# Pairing a minibinder with a strand of a bacterial acyl-CoA thioesterase

An arginine projects from the middle of an exposed β-strand on our target, a bacterial acyl-CoA thioesterase. An aspartate and a second arginine flank it, and nearby lies a hydrophobic patch of phenylalanine, proline and leucine.

Here is the target: MGALTNTRRVRIEWGDCDPMGIVFFPRYLAMFDASTHYLFERALGLNKYRAMQAYDFAGMPLVDVRARFLLPSRFGDDVDIESNIGEFRRSSFVVEHRLRKGDALAVECFETRVWIRRNPDQPNEMQSQPVPDDVKAKFEVS

And here is the starting minibinder, 73 residues long: GSITIRLTIENLGEVDKDGRSYYRATFRIYRNDDGVATLISRVIIIVNSLDAVRDMSEYLIRKHGADEFIDEN

Co-folded model of the target and the binder:
């Protein structure tokens, strides 16, 4: 039994890089944010808008990011980004990302996000809520 | 509400294979509403380059529309 993992291959483009052709470090965070969305899409079988309707879900903002940069990436590199949920807490969860160049780990990232529910009685109010058990179950592989 | 970002940088005492020091840079992003500061996000990076810290600082300032950036080092 293990955690559902999503892997996507990304080609490093000029738009990701500084003038020297080395990935501009904040671009990695954007890549991981996208990978979180793909992981959820894989787990739930729904895009973000439909998931928001089906699970009474308003968003999953980042409250903490920890990233370790081990190897630089350059224009033209193909990298693999592997993502999984590492931990569910009461109303937050940790997404783990590993960016690899071939077999080499280049960047390791941990995103802590909160699960935000719409309050139908006070629609302008955002609330952190426990991640629903049926959502958590989607991230386990049997 | 105004946005304040506070940066602290810690030398971890470790070096990479080329002798460059590893640093932990912690960015704390606050929103100030009616005199109350709320921590809305924290970004921690571990890098062997202070250029990366500078690049992340500029990115976070732009992303959050920071009104104030305080380097606490």

The binder's third strand pairs with the target's strand, with Arg42, Ile44 and Ile46 making backbone hydrogen bonds to target Val63, Val65, Ala67 and Phe69. Its first helix covers the patch formed by target Phe24, Phe25, Pro26 and Leu29.

All structures and changes in binding here come from computation, not experiment. We compare each candidate with the working design, the best one so far.

## Arg24→Glu

With Arg24→Glu, on the binder's second strand, predicted affinity increases. The arginine has no lasting contact with the target, whereas glutamate forms a salt bridge with target Arg66. Replacing a like charge with an opposite one probably explains the gain, and we carry Glu24 forward.

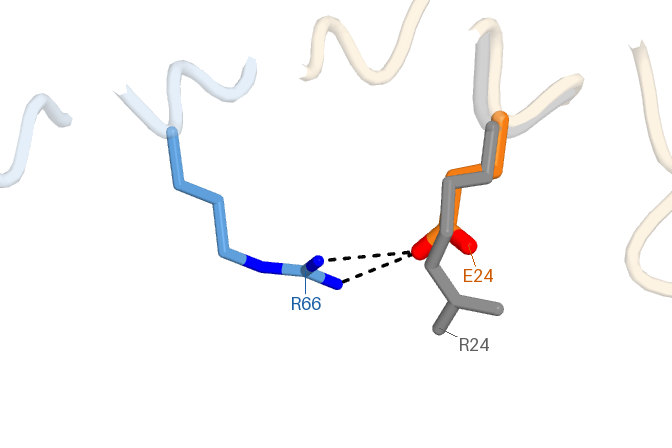
Binder Arg24→Glu beside target Arg66, with the old side chain gray, the new one orange and the target's residues blue. These views use one predicted model apiece and draw its polar contacts as dashes; the text counts only contacts that most of the models share.

## Arg42→His

On the pairing strand, Arg42→His is predicted to be severely damaging. Arginine lies against target Asp64 and forms a salt bridge with it, but the histidine candidate cannot be placed reliably on the target. Histidine is shorter and mostly uncharged, though without a trustworthy structure the cause stays open.

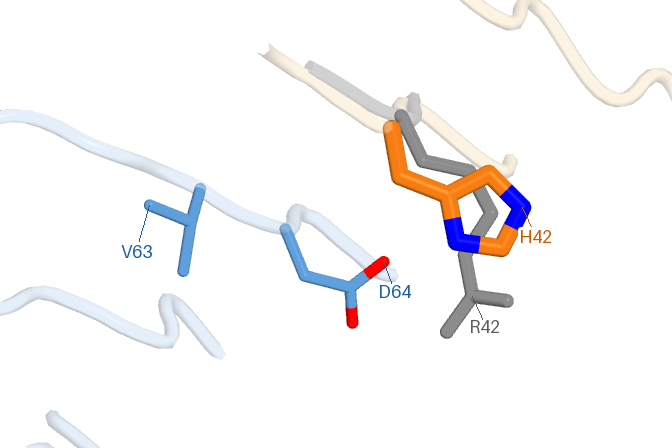
Binder Arg42→His near target Val63 and Asp64.

## Ile44→Tyr

Two residues along, Ile44→Tyr is predicted to destabilize the complex greatly. Isoleucine rests against target Arg66, in the middle of the paired strands. No dependable binding arrangement emerges with tyrosine, whose ring may be too bulky for this spot.

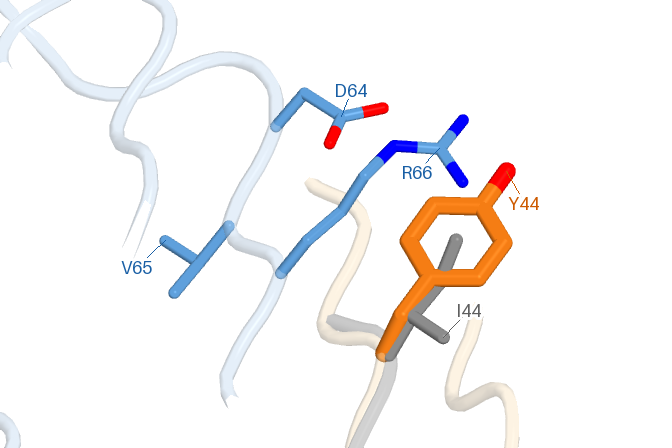
Binder Ile44→Tyr opposite target Asp64, Val65 and Arg66.

## Met56→Arg

In the binder's first helix, Met56→Arg has a strongly negative predicted effect. Methionine nestles among target Phe25, Pro26 and Leu29, and with arginine the binder's placement becomes uncertain. A likely reason is the cost of burying a charge against nonpolar side chains. Met56 stays.

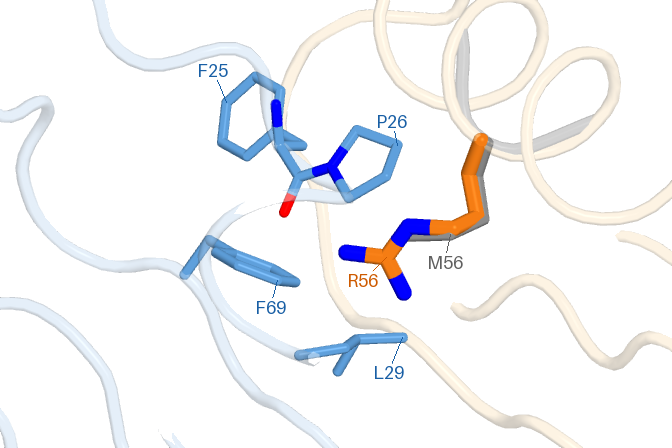
Binder Met56→Arg, laid onto the earlier design's pose, with target Phe25, Pro26, Leu29 and Phe69.

## Ala52→His

A turn earlier in the helix, Ala52→His is predicted to stabilize the complex. Both residues touch target Phe25, but histidine offers it a ring, plausibly a better partner than a methyl group.

The neighbours shift too: binder Ile45 moves from target Phe69 to Phe25, and binder Asn48 gains a contact with Phe69 as Val47 loses one. The benefit may therefore extend beyond the ring itself. His52 joins the working design.

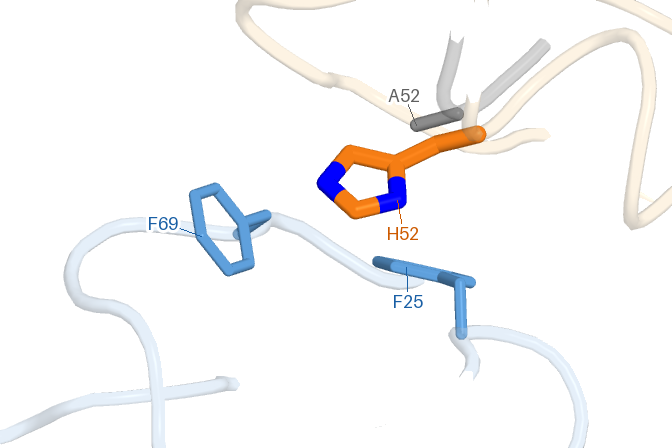
Binder Ala52→His with target Phe25 and Phe69.

## Ile44→Thr

Back on the pairing strand, Ile44→Thr is predicted to be advantageous. The backbone bonds to target Val65 and Ala67 persist, as does the contact with Arg66, so the contacts alone do not explain it. Threonine keeps the β-branched shape that suits a strand, and its hydroxyl may be more at home in these charged surroundings. We keep Thr44.

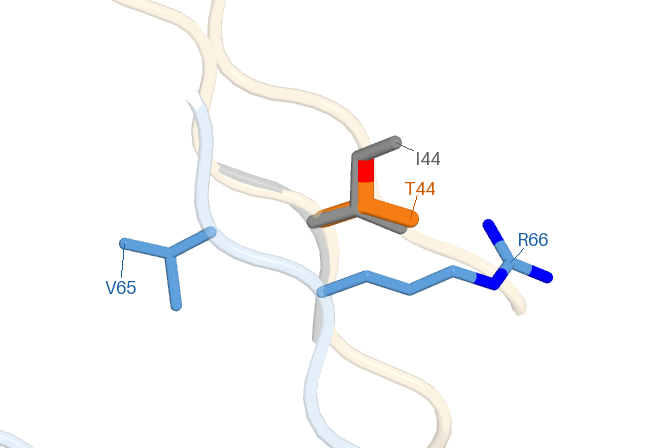
Binder Ile44→Thr across from target Val65 and Arg66.

## Thr44→Phe

Predicted affinity decreases sharply with Thr44→Phe. Phenylalanine preserves the backbone bonds and touches target Asp64 as well as Arg66, so an added contact need not be a favorable one. Together with the tyrosine result, this suggests that a large ring fits poorly beside these charged residues.

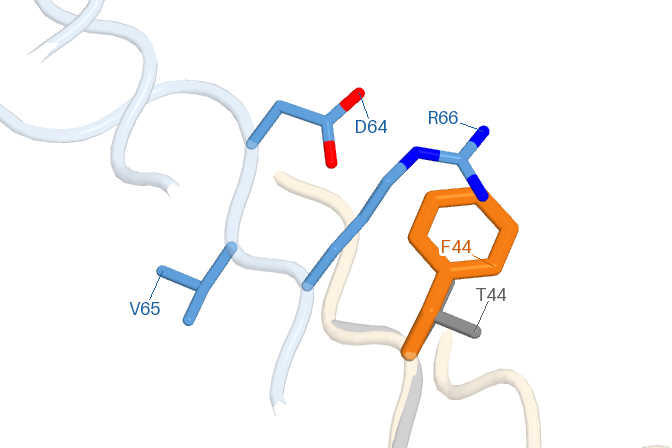
Binder Thr44→Phe with target Asp64, Val65 and Arg66.

## Ser41→Leu

For Ser41→Leu, earlier on the same strand, the predicted effect is positive. Serine only grazes target Leu62 and Val63, while leucine settles against both and reaches Asp64. The larger side chain probably buries more nonpolar surface at this end of the pairing. Leu41 is carried forward.

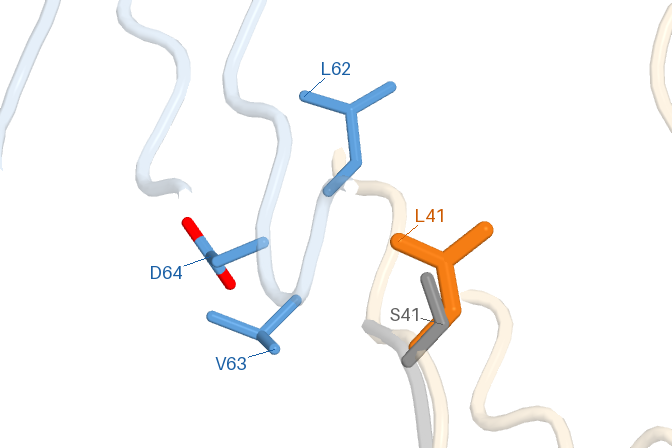
Binder Ser41→Leu beside target Leu62, Val63 and Asp64.

## Met56→Val

The helix mutation Met56→Val is predicted to be tolerated, with no clear gain. In the working design, methionine touches target Pro26 and Leu29; valine touches Phe25 and Pro26 instead. Set beside the arginine result, this suggests that nonpolar character matters more than exact shape. We stay with methionine.

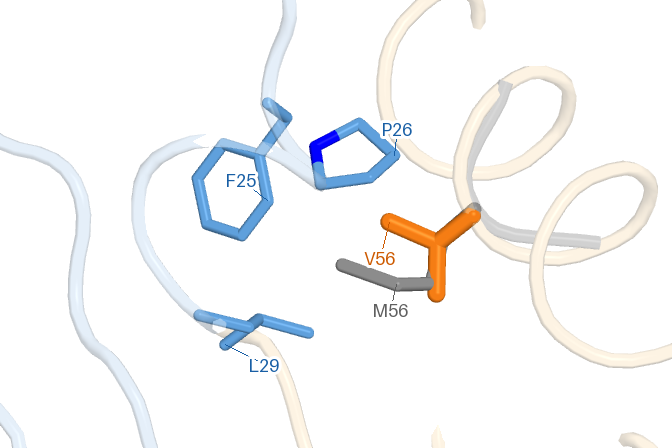
Binder Met56→Val with target Phe25, Pro26 and Leu29.

## Ser57→Thr

Next door, Ser57→Thr leaves predicted affinity essentially unchanged. Neither side chain makes a sustained contact with the target, which fits the neutral result. Ser57 remains.

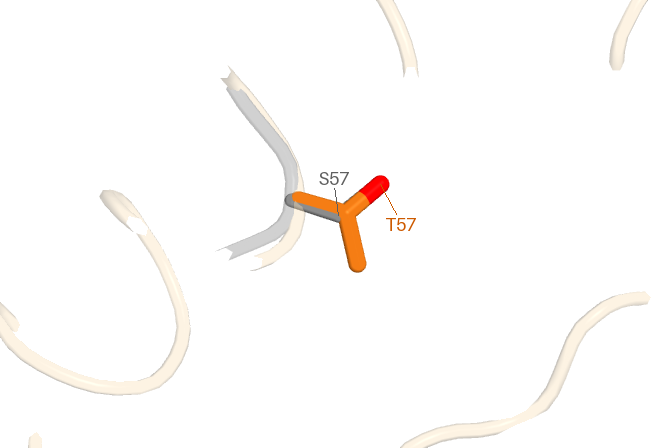
Binder Ser57→Thr, with no target residue close enough to be drawn.

## Arg42→Asn

The predicted effect of Arg42→Asn is neutral. Asparagine maintains the backbone bonds to target Val63 and Val65, and trades the salt bridge with Asp64 for a hydrogen bond. A positive charge thus seems dispensable, so lost charge alone is unlikely to explain the histidine result. The working design retains Arg42.

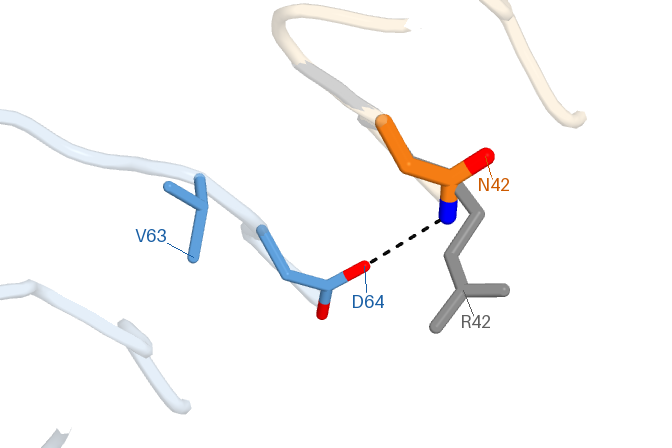
Binder Arg42→Asn near target Val63 and Asp64.

## Glu24→Asp

Shortening the second strand's acid with Glu24→Asp makes little difference to predicted affinity. Aspartate still forms the salt bridge with target Arg66. Elsewhere, binder Tyr22 gains a hydrogen bond to the backbone of target Phe69, and binder Ile46 meets Arg66, without evident net benefit. Either acid appears to serve, and we keep Glu24.

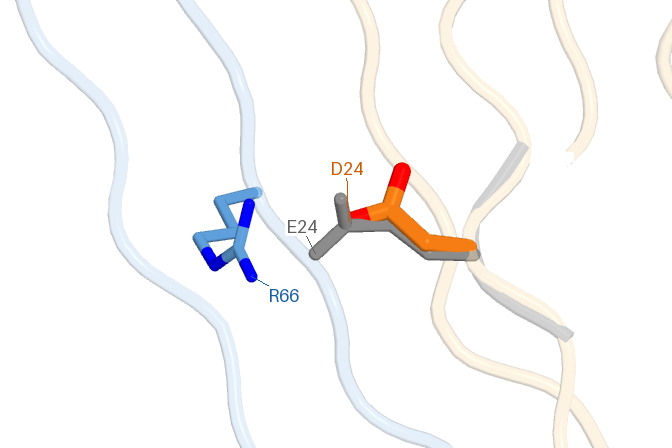
Binder Glu24→Asp beside target Arg66.

## Tyr22→Gln

In a binder loop, Tyr22→Gln is predicted neither to stabilize nor to destabilize the complex appreciably. Tyrosine merely brushes target Phe69 and Leu70, and glutamine has no consistent partner there, so there is probably little to lose. Tyr22 stays.

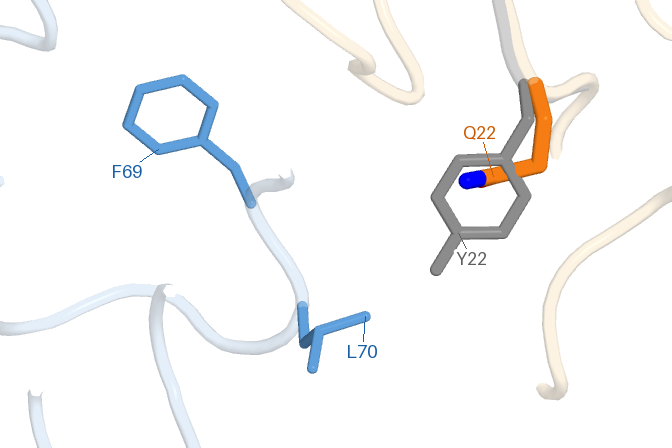
Binder Tyr22→Gln with target Phe69 and Leu70.

## Thr44→Phe in the presence of Leu41

Made in the working design that now carries Leu41, Thr44→Phe is predicted to be damaging. As before, the ring adds a contact with target Asp64 while keeping the Arg66 contact and the backbone pairing. The penalty is less severe, but both backgrounds favor threonine, which we retain.

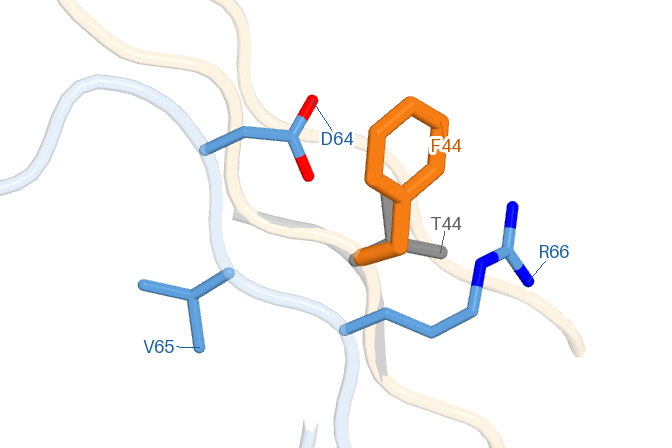
Binder Thr44→Phe opposite target Asp64, Val65 and Arg66.

## Arg42→Trp

With Arg42→Trp, predicted affinity decreases. Tryptophan keeps the backbone bonds and still lies against target Asp64, but the salt bridge disappears, as does binder Leu41's contact with that aspartate. Unlike asparagine, it supplies no replacement hydrogen bond, which may account for the difference.

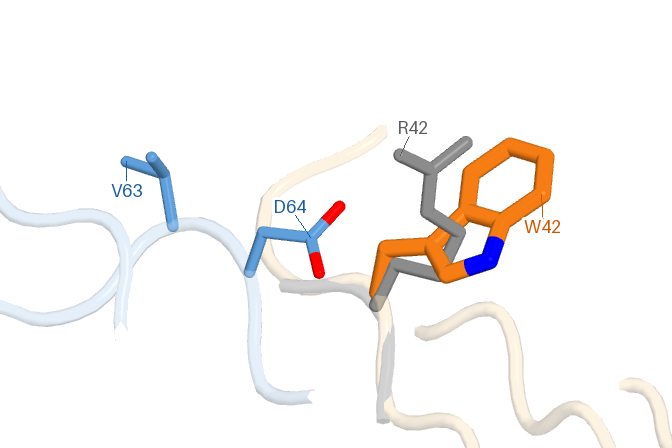
Binder Arg42→Trp near target Val63 and Asp64.

## Arg42→Lys

Arg42→Lys is predicted to be tolerated, about level with the working design. Lysine reproduces arginine's backbone bonds, along with its packing and salt bridge to target Asp64. A flexible polar partner for the aspartate seems sufficient. Arg42 remains in place.

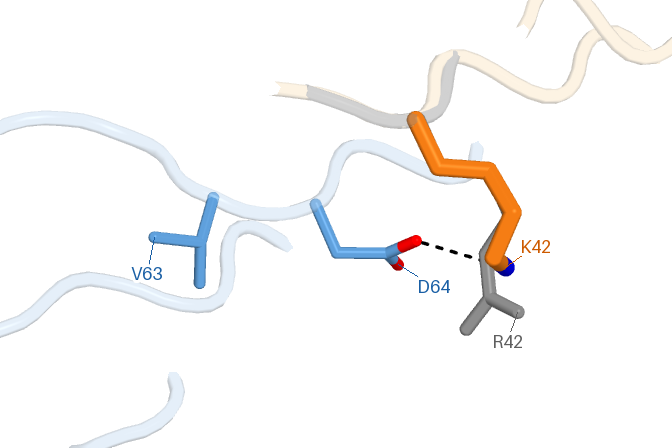
Binder Arg42→Lys beside target Val63 and Asp64.

## Arg24→Glu/Ser41→Leu/Ile44→Thr/Ala52→His

The best design overall carries Arg24→Glu/Ser41→Leu/Ile44→Thr/Ala52→His. Its predicted affinity is far higher than that of the start, and its interface is modelled with confidence.

Its sequence is: GSITIRLTIENLGEVDKDGRSYYEATFRIYRNDDGVATLILRVTIIVNSLDHVRDMSEYLIRKHGADEFIDEN

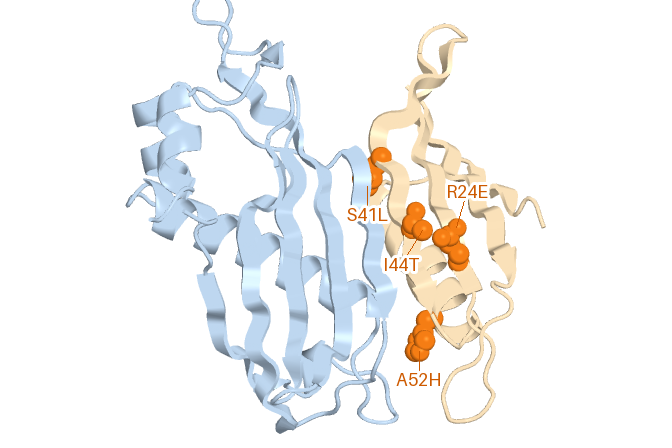
The whole final complex, with the target pale blue, the binder pale orange and the side chains that differ from the start as orange spheres.

## What this target wants from a binder

The predictions favor a strand paired through the backbone of binder positions 42, 44 and 46, with side chains matched to the target's charges. Target Arg66 is best served by an acid at binder position 24 and a small, polar threonine at 44. Target Asp64 accepts arginine, lysine or asparagine at binder position 42.

Around this polar centre, the predictions favor packing. Binder Leu41 covers target Leu62 and Val63, while binder Ile45 and Val47 both meet target Phe69 in the final model. On the helix, His52 suits target Phe25, and methionine or valine at 56 suits the patch around target Pro26.

The choices they warn against are aromatic rings at binder position 44, histidine or tryptophan at 42, and arginine at 56, where the target offers a hydrophobic surface.